Scientist: The target is a GCN5-related N-acetyl-transferase from Arthrobacter: MHVIHNNFGASQFDAYIDGAVAGSLHYQMQGDQLWLLHTAVDETQRGQGLGTGLIRKALADAHRRRLEVLPFCHEVRKHIFAHPVYFNLVPAADRESFRKPVEGQLPVWPSDQRELAEAGPR

The starting nanobody, numbered sequentially, is: QVQLQESGGGLVQAGGSLRLSCKASGITFSDYFMTWYRQAPGKERELVALISPEGYTYTVDSVKGRFTISRDNVQNTVYLEMNNLKPEDTAVYYCNARDFSTKRDYWGQGTQVTVSS

In silico complex, binder last:
Amino acid sequence: MHVIHNNFGASQFDAYIDGAVAGSLHYQMQGDQLWLLHTAVDETQRGQGLGTGLIRKALADAHRRRLEVLPFCHEVRKHIFAHPVYFNLVPAADRESFRKPVEGQLPVWPSDQRELAEAGPR
Amino acid sequence: QVQLQESGGGLVQAGGSLRLSCKASGITFSDYFMTWYRQAPGKERELVALISPEGYTYTVDSVKGRFTISRDNVQNTVYLEMNNLKPEDTAVYYCNARDFSTKRDYWGQGTQVTVSS
Repeated sequence: MHVIHNNFGASQFDAYIDGAVAGSLHYQMQGDQLWLLHTAVDETQRGQGLGTGLIRKALADAHRRRLEVLPFCHEVRKHIFAHPVYFNLVPAADRESFRKPVEGQLPVWPSDQRELAEAGPR
Repeated sequence: QVQLQESGGGLVQAGGSLRLSCKASGITFSDYFMTWYRQAPGKERELVALISPEGYTYTVDSVKGRFTISRDNVQNTVYLEMNNLKPEDTAVYYCNARDFSTKRDYWGQGTQVTVSS
């Protein structure tokens, strides 16, 4: 029952339930990079996969458009670490910066990068 | 009332260093993305560096390795340390704070940086 649109005018992906925005993934474009900044889901709509849906839509869109992704958003980093096929979207030069622990957070990249070619988004 | 106050700009010879500061008041500083932008005369404003609430940083390629963004959540201040300055770094530098839950942007007044050859 929810639709996800890229709202280009507001620089965010919006998830709609019954015609109302129920969640958003805020971004900024910097050249050919999609900066995924913040995910917000209406608390009354939690448990319906809106956050995951927003992230999957944004990553699929970046892949299709040949954009690089900078995952400033914690939920996006969590998703990428669980689905290593998305590593190729993050510029190689920035991967270490997003791996380093910050204030008790430790982003963990899967160790095997050689075999990711067949594991694209499903 | 929300205020962002930049300081630390000035005139410096090429190869020199400056440290910009932006002190924030009227916000819960630790919840905000803090960004430095710059605008040279006749050019569009461009992003220079960004720091997330958690402390993740990004610096654009043209200044990577020379500029470092950092934050002090006790002093409610974001910094831009600029080293090995070049004439093309000449611009007005603006501090920005963004809260995605309220969709509000706050901007400082800007501080001039001039790098002579």

All structures and binding effects here are computed, and none is measured.

The first swap is E54L, in the binder's CDR2, where the glutamate forms a salt bridge with the target's R77. Is predicted binding better, worse or the same?

Colleague: Worse. The binder has no reliable placement on the target, probably because leucine cannot pair with arginine's positive charge.

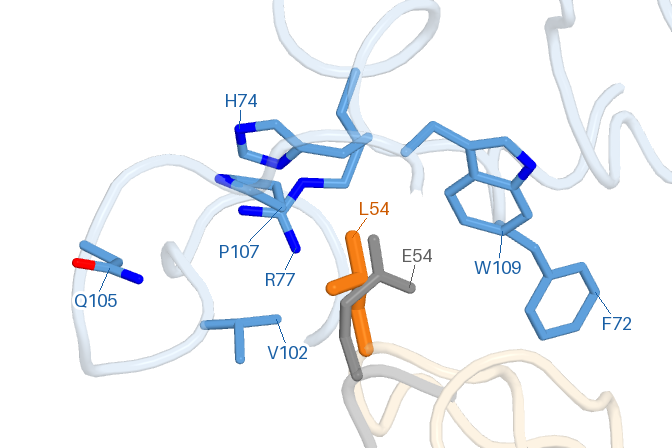
E54L near target H74, R77 and V102, with the old side chain gray, the new one orange and target residues blue. The close-ups each come from a single predicted structure, whose polar contacts are dashed; some don't hold up in repeat predictions, and the text doesn't count them.

Scientist: F33 in CDR1 rests against the target's L37 and F72. Is F33Q a good idea or a bad one?

Colleague: A bad idea: predicted binding drops, and the docking becomes uncertain. Polar glutamine is likely a poor partner for those greasy side chains.

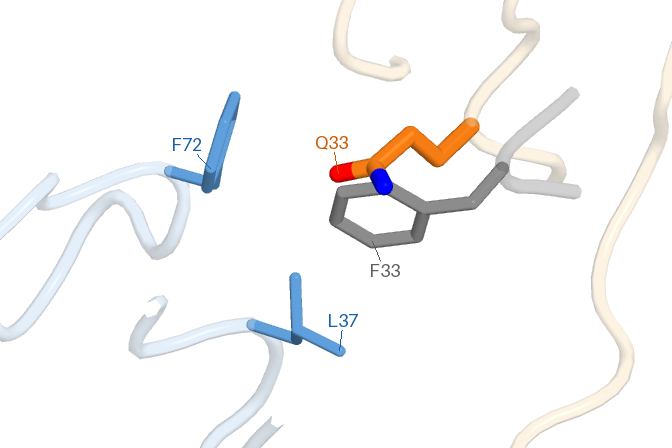
F33Q beside target L37 and F72.

Scientist: Y56 in CDR2 lies against the target's R77, F98 and V102. Is Y56D an upgrade?

Colleague: No, a predicted downgrade, with no dependable binding arrangement. Aspartate might seem to suit R77, but it probably gives up too much nonpolar contact.

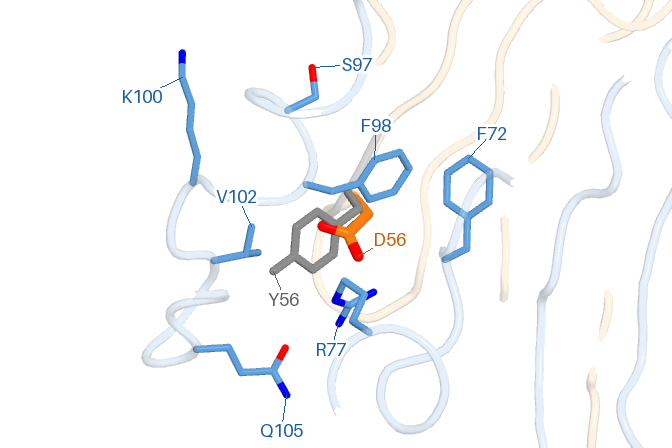
Y56D laid onto the earlier design's pose, near target F72, R77, F98 and V102.

Scientist: Would you expect Y56G, removing that same side chain entirely, to loosen the hold?

Colleague: Yes, the modelled hold loosens, and the placement is again unclear. Glycine presumably leaves nothing to cover that patch.

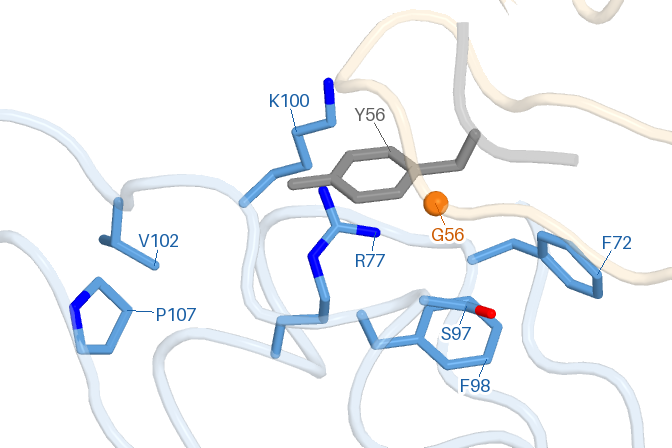
Y56G near target R77, F98 and V102.

Scientist: Back to the binder's ring on target L37 and F72. True or false: F33A makes a weaker binder.

Colleague: True, it is predicted to be weaker, and no trustworthy pose emerges. Alanine is nonpolar but tiny, so this position seems to need bulk too.

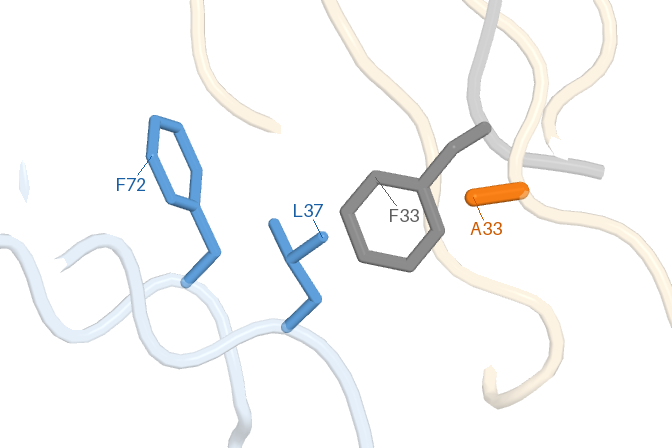
F33A beside target L37 and F72.

Scientist: In which direction does Y56L push binding, replacing the tyrosine against target R77, F98 and V102?

Colleague: Upward, in the prediction, making this the best design so far. The binder shifts, and L56 keeps target R77 and F98 while trading V102 for F72. A compact, branched hydrophobe may fit between those rings better than tyrosine.

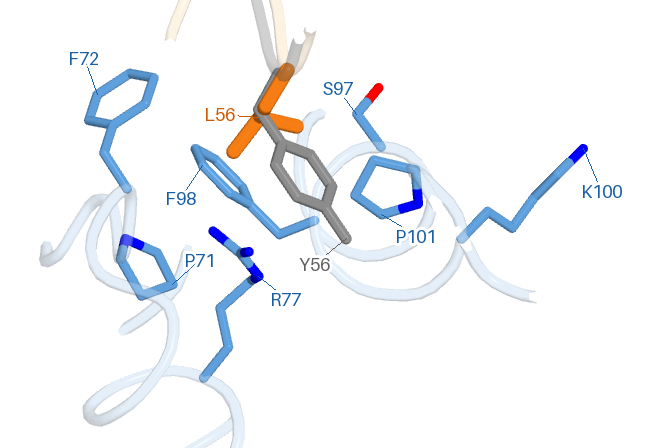
Y56L among target F72, R77 and F98.

Scientist: Building on Y56L, take L50V+F100D. L50 in CDR2 contacts target W35 and F72, while F100 in CDR3 meets target H26, L37 and H38. Better, worse or the same?

Colleague: Far worse, as predicted, and the binder finds no convincing position. Valine shortens one hydrophobic contact and aspartate puts a charge in place of another. Either or both could be responsible.

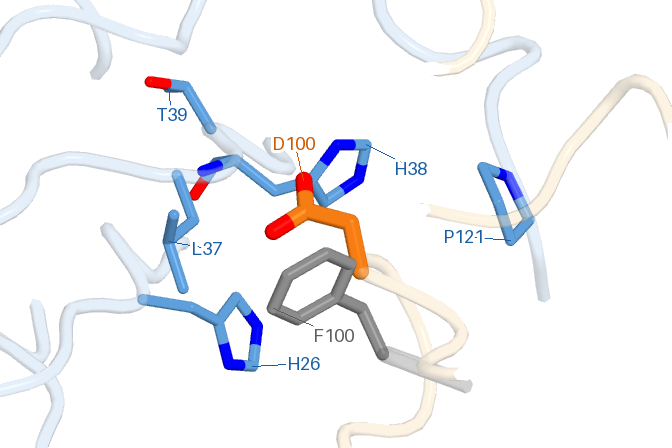
F100D near target H26, L37 and H38, with the variant laid onto the earlier design's pose.

Scientist: Now L56T+Y58L in CDR2. L56 touches target F72, R77 and F98, and Y58 touches target W35, L70 and F72. Good idea or bad?

Colleague: Neither, really: computed binding holds steady, and the pair is not kept. The binder moves, with T56 retaining only target F72 and L58 adding F98 to the tyrosine's partners. Binder S52 gains target F72, and binder V60 gains W35. Meanwhile, binder F33 loses target L37, the salt bridge to target R77 breaks, and binder K103 loses its hydrogen bond to target Q12. Gains and losses may cancel.

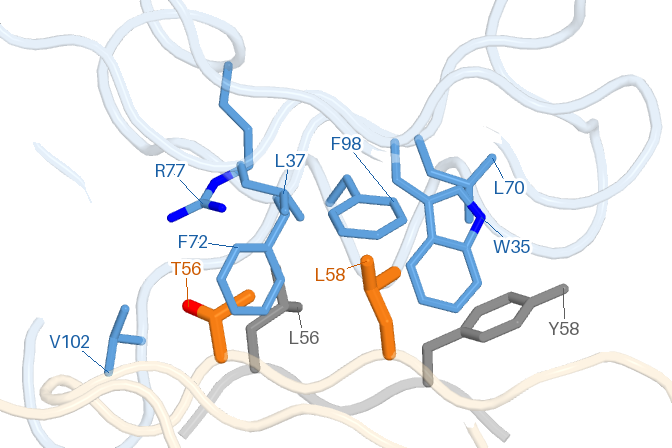
L56T+Y58L near target W35, L70, F72, R77 and F98.

Scientist: S101 in CDR3 only grazes the target's P121. Is S101A an upgrade?

Colleague: More of a sidegrade in the model, so serine stays. Alanine makes no lasting contact, and the hydroxyl apparently contributes little.

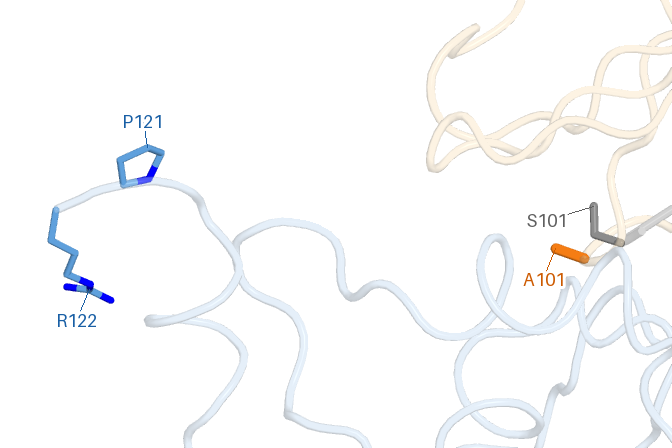
S101A near target P121 and R122.

Scientist: D31 in CDR1 brushes target P121, and K103 in CDR3 hydrogen-bonds to target Q12. Would you expect D31G+K103N to loosen the hold?

Colleague: No, the predicted hold is about the same, and neither swap carries forward. G31 has no stable contact, and N103 just skims target Q12 and H26. The hydrogen bond looks dispensable.

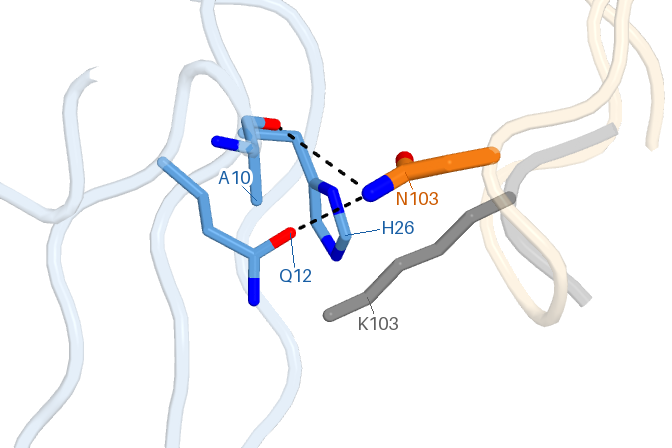
K103N near target A10, Q12 and H26.

Scientist: Neither Y32 in CDR1 nor D99 in CDR3 consistently touches the target. True or false: Y32D+D99L weakens binding.

Colleague: False; modelled binding barely shifts, and both are set aside. The replacements don't engage the target either, which likely explains it.

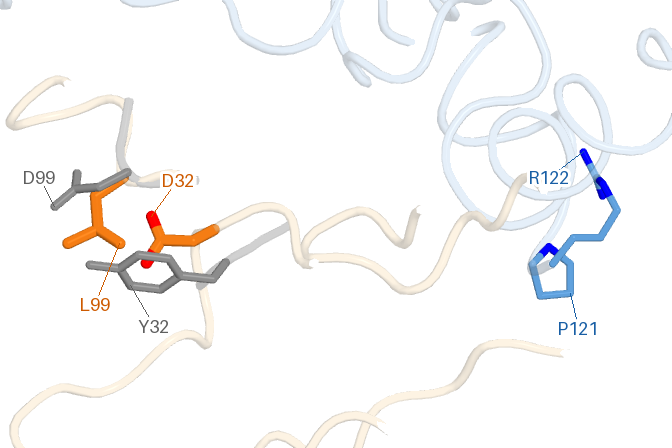
Y32D+D99L with target P121 and R122.

Scientist: E54D shortens the acid paired with target R77. Which way does that push binding?

Colleague: Nowhere; predicted binding stays put, so glutamate remains. Aspartate preserves the salt bridge. Given the leucine result, charge seems to matter more here than length.

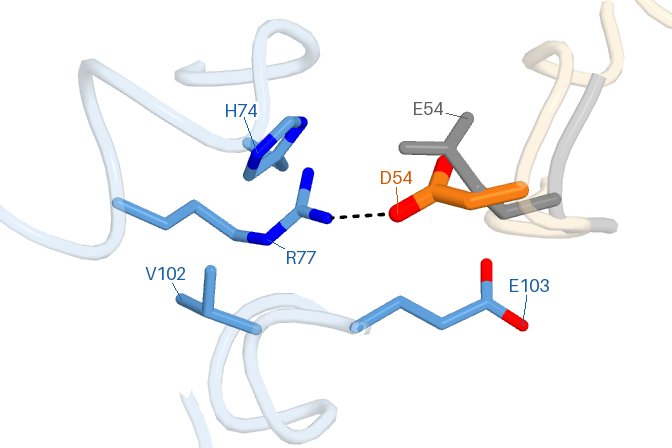
E54D near target H74 and R77.

Scientist: Next is L56S+S101A, changing the leucine against target F72, R77 and F98 and the serine at the edge of target P121. Better, worse or the same?

Colleague: Worse, by the prediction. In a shifted pose, S56 hydrogen-bonds to target R77 and touches F98 but loses F72. A101 has no regular partner, and binder K103 gains a hydrogen bond to the backbone of target A10. Since S101A alone is neutral, L56S is the likelier cause: new hydrogen bonds apparently don't replace leucine's packing.

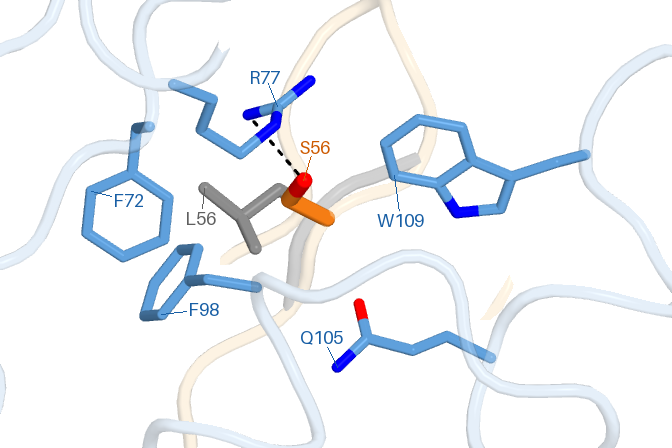
L56S near target F72, R77 and F98, with the old binder laid onto the new pose.

Scientist: What about S101D, at that same light contact with target P121? Good idea or bad?

Colleague: Bad idea; expected binding falls, and the docking is unreliable. So faint a contact doesn't explain the drop, though a charge may be costly to accommodate there.

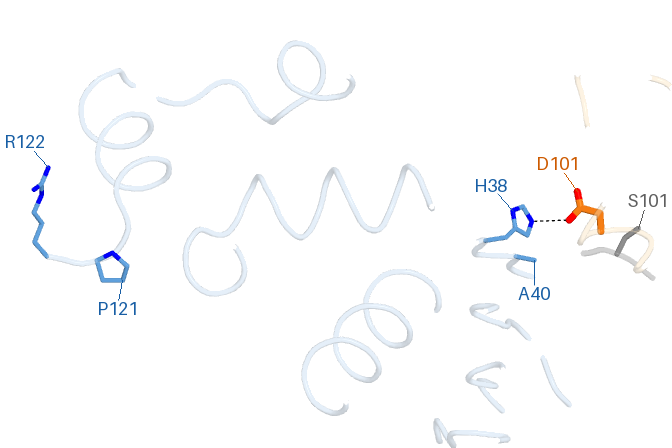
S101D near target H38, P121 and R122.

Scientist: D31S+S101A changes both of the binder residues that brush target P121. Is it an upgrade?

Colleague: Yes, a predicted upgrade, and both swaps join Y56L in the best design so far. S31 has no persistent contact, while A101 now leans on target H38. S101A alone is neutral and D31S has no round of its own, so the gain could come from D31S or from the combination.

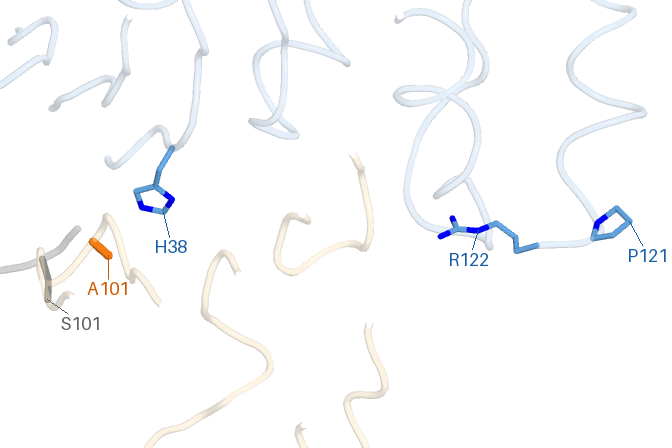
S101A near target H38, P121 and R122.

Scientist: In this design, binder Y58 contacts target W35, L70, F72 and D94. Would you expect Y58G to loosen the hold?

Colleague: No, the predicted hold tightens greatly, and the swap is kept. G58 only skims target W35, L70 and F72, but the binder's framework L47 gains target Q28 and Q30, and its L50 gains target L37. Binder K103 loses its hydrogen bond to target Q12. Removing the ring may let neighboring residues settle closer to the target's strands.

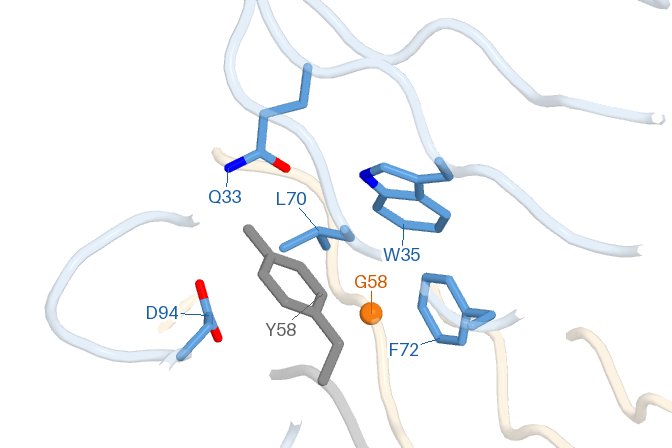
Y58G near target W35, L70, F72 and D94.

Scientist: Which design comes out best overall?

Colleague: The one with D31S+Y56L+Y58G+S101A, predicted to bind far better than the start, with a confidently modelled interface: QVQLQESGGGLVQAGGSLRLSCKASGITFSSYFMTWYRQAPGKERELVALISPEGLTGTVDSVKGRFTISRDNVQNTVYLEMNNLKPEDTAVYYCNARDFATKRDYWGQGTQVTVSS

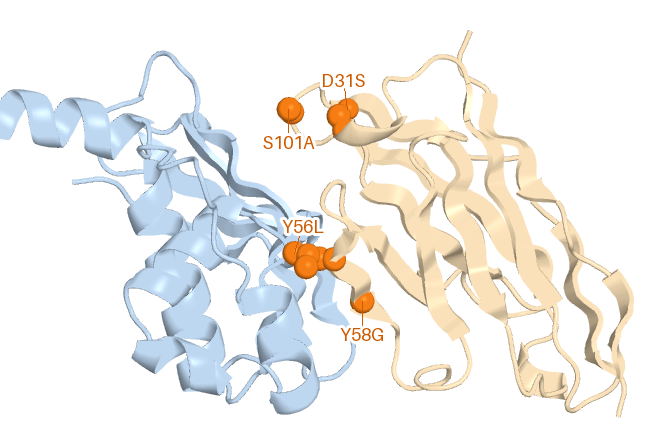
The final complex, with the target pale blue, the binder pale orange and side chains that differ from the start as orange spheres.

Scientist: So what does this target want from a binder?

Colleague: The predictions favor hydrophobic coverage of its strand residues W35 and L37 and its loop residue F72, with a salt bridge alongside. On the binder, that means a bulky nonpolar residue such as F33 against target L37 and F72, leucine at 56 against target F72, R77 and F98, and either acid at 54 for target R77. Glycine is favored at 58, apparently leaving room for binder L47 and L50 to spread across the strands, while binder V60 meets target Q30. Binder F100 covers target H26, L37 and H38. It and L50 look worth keeping, though they are only changed together. Serine at 31 and alanine at 101 are favored as a pair.

On the binder, the predictions disfavor glutamine or alanine at 33, losing the acid at 54, aspartate, glycine or probably serine at 56, and aspartate at 101.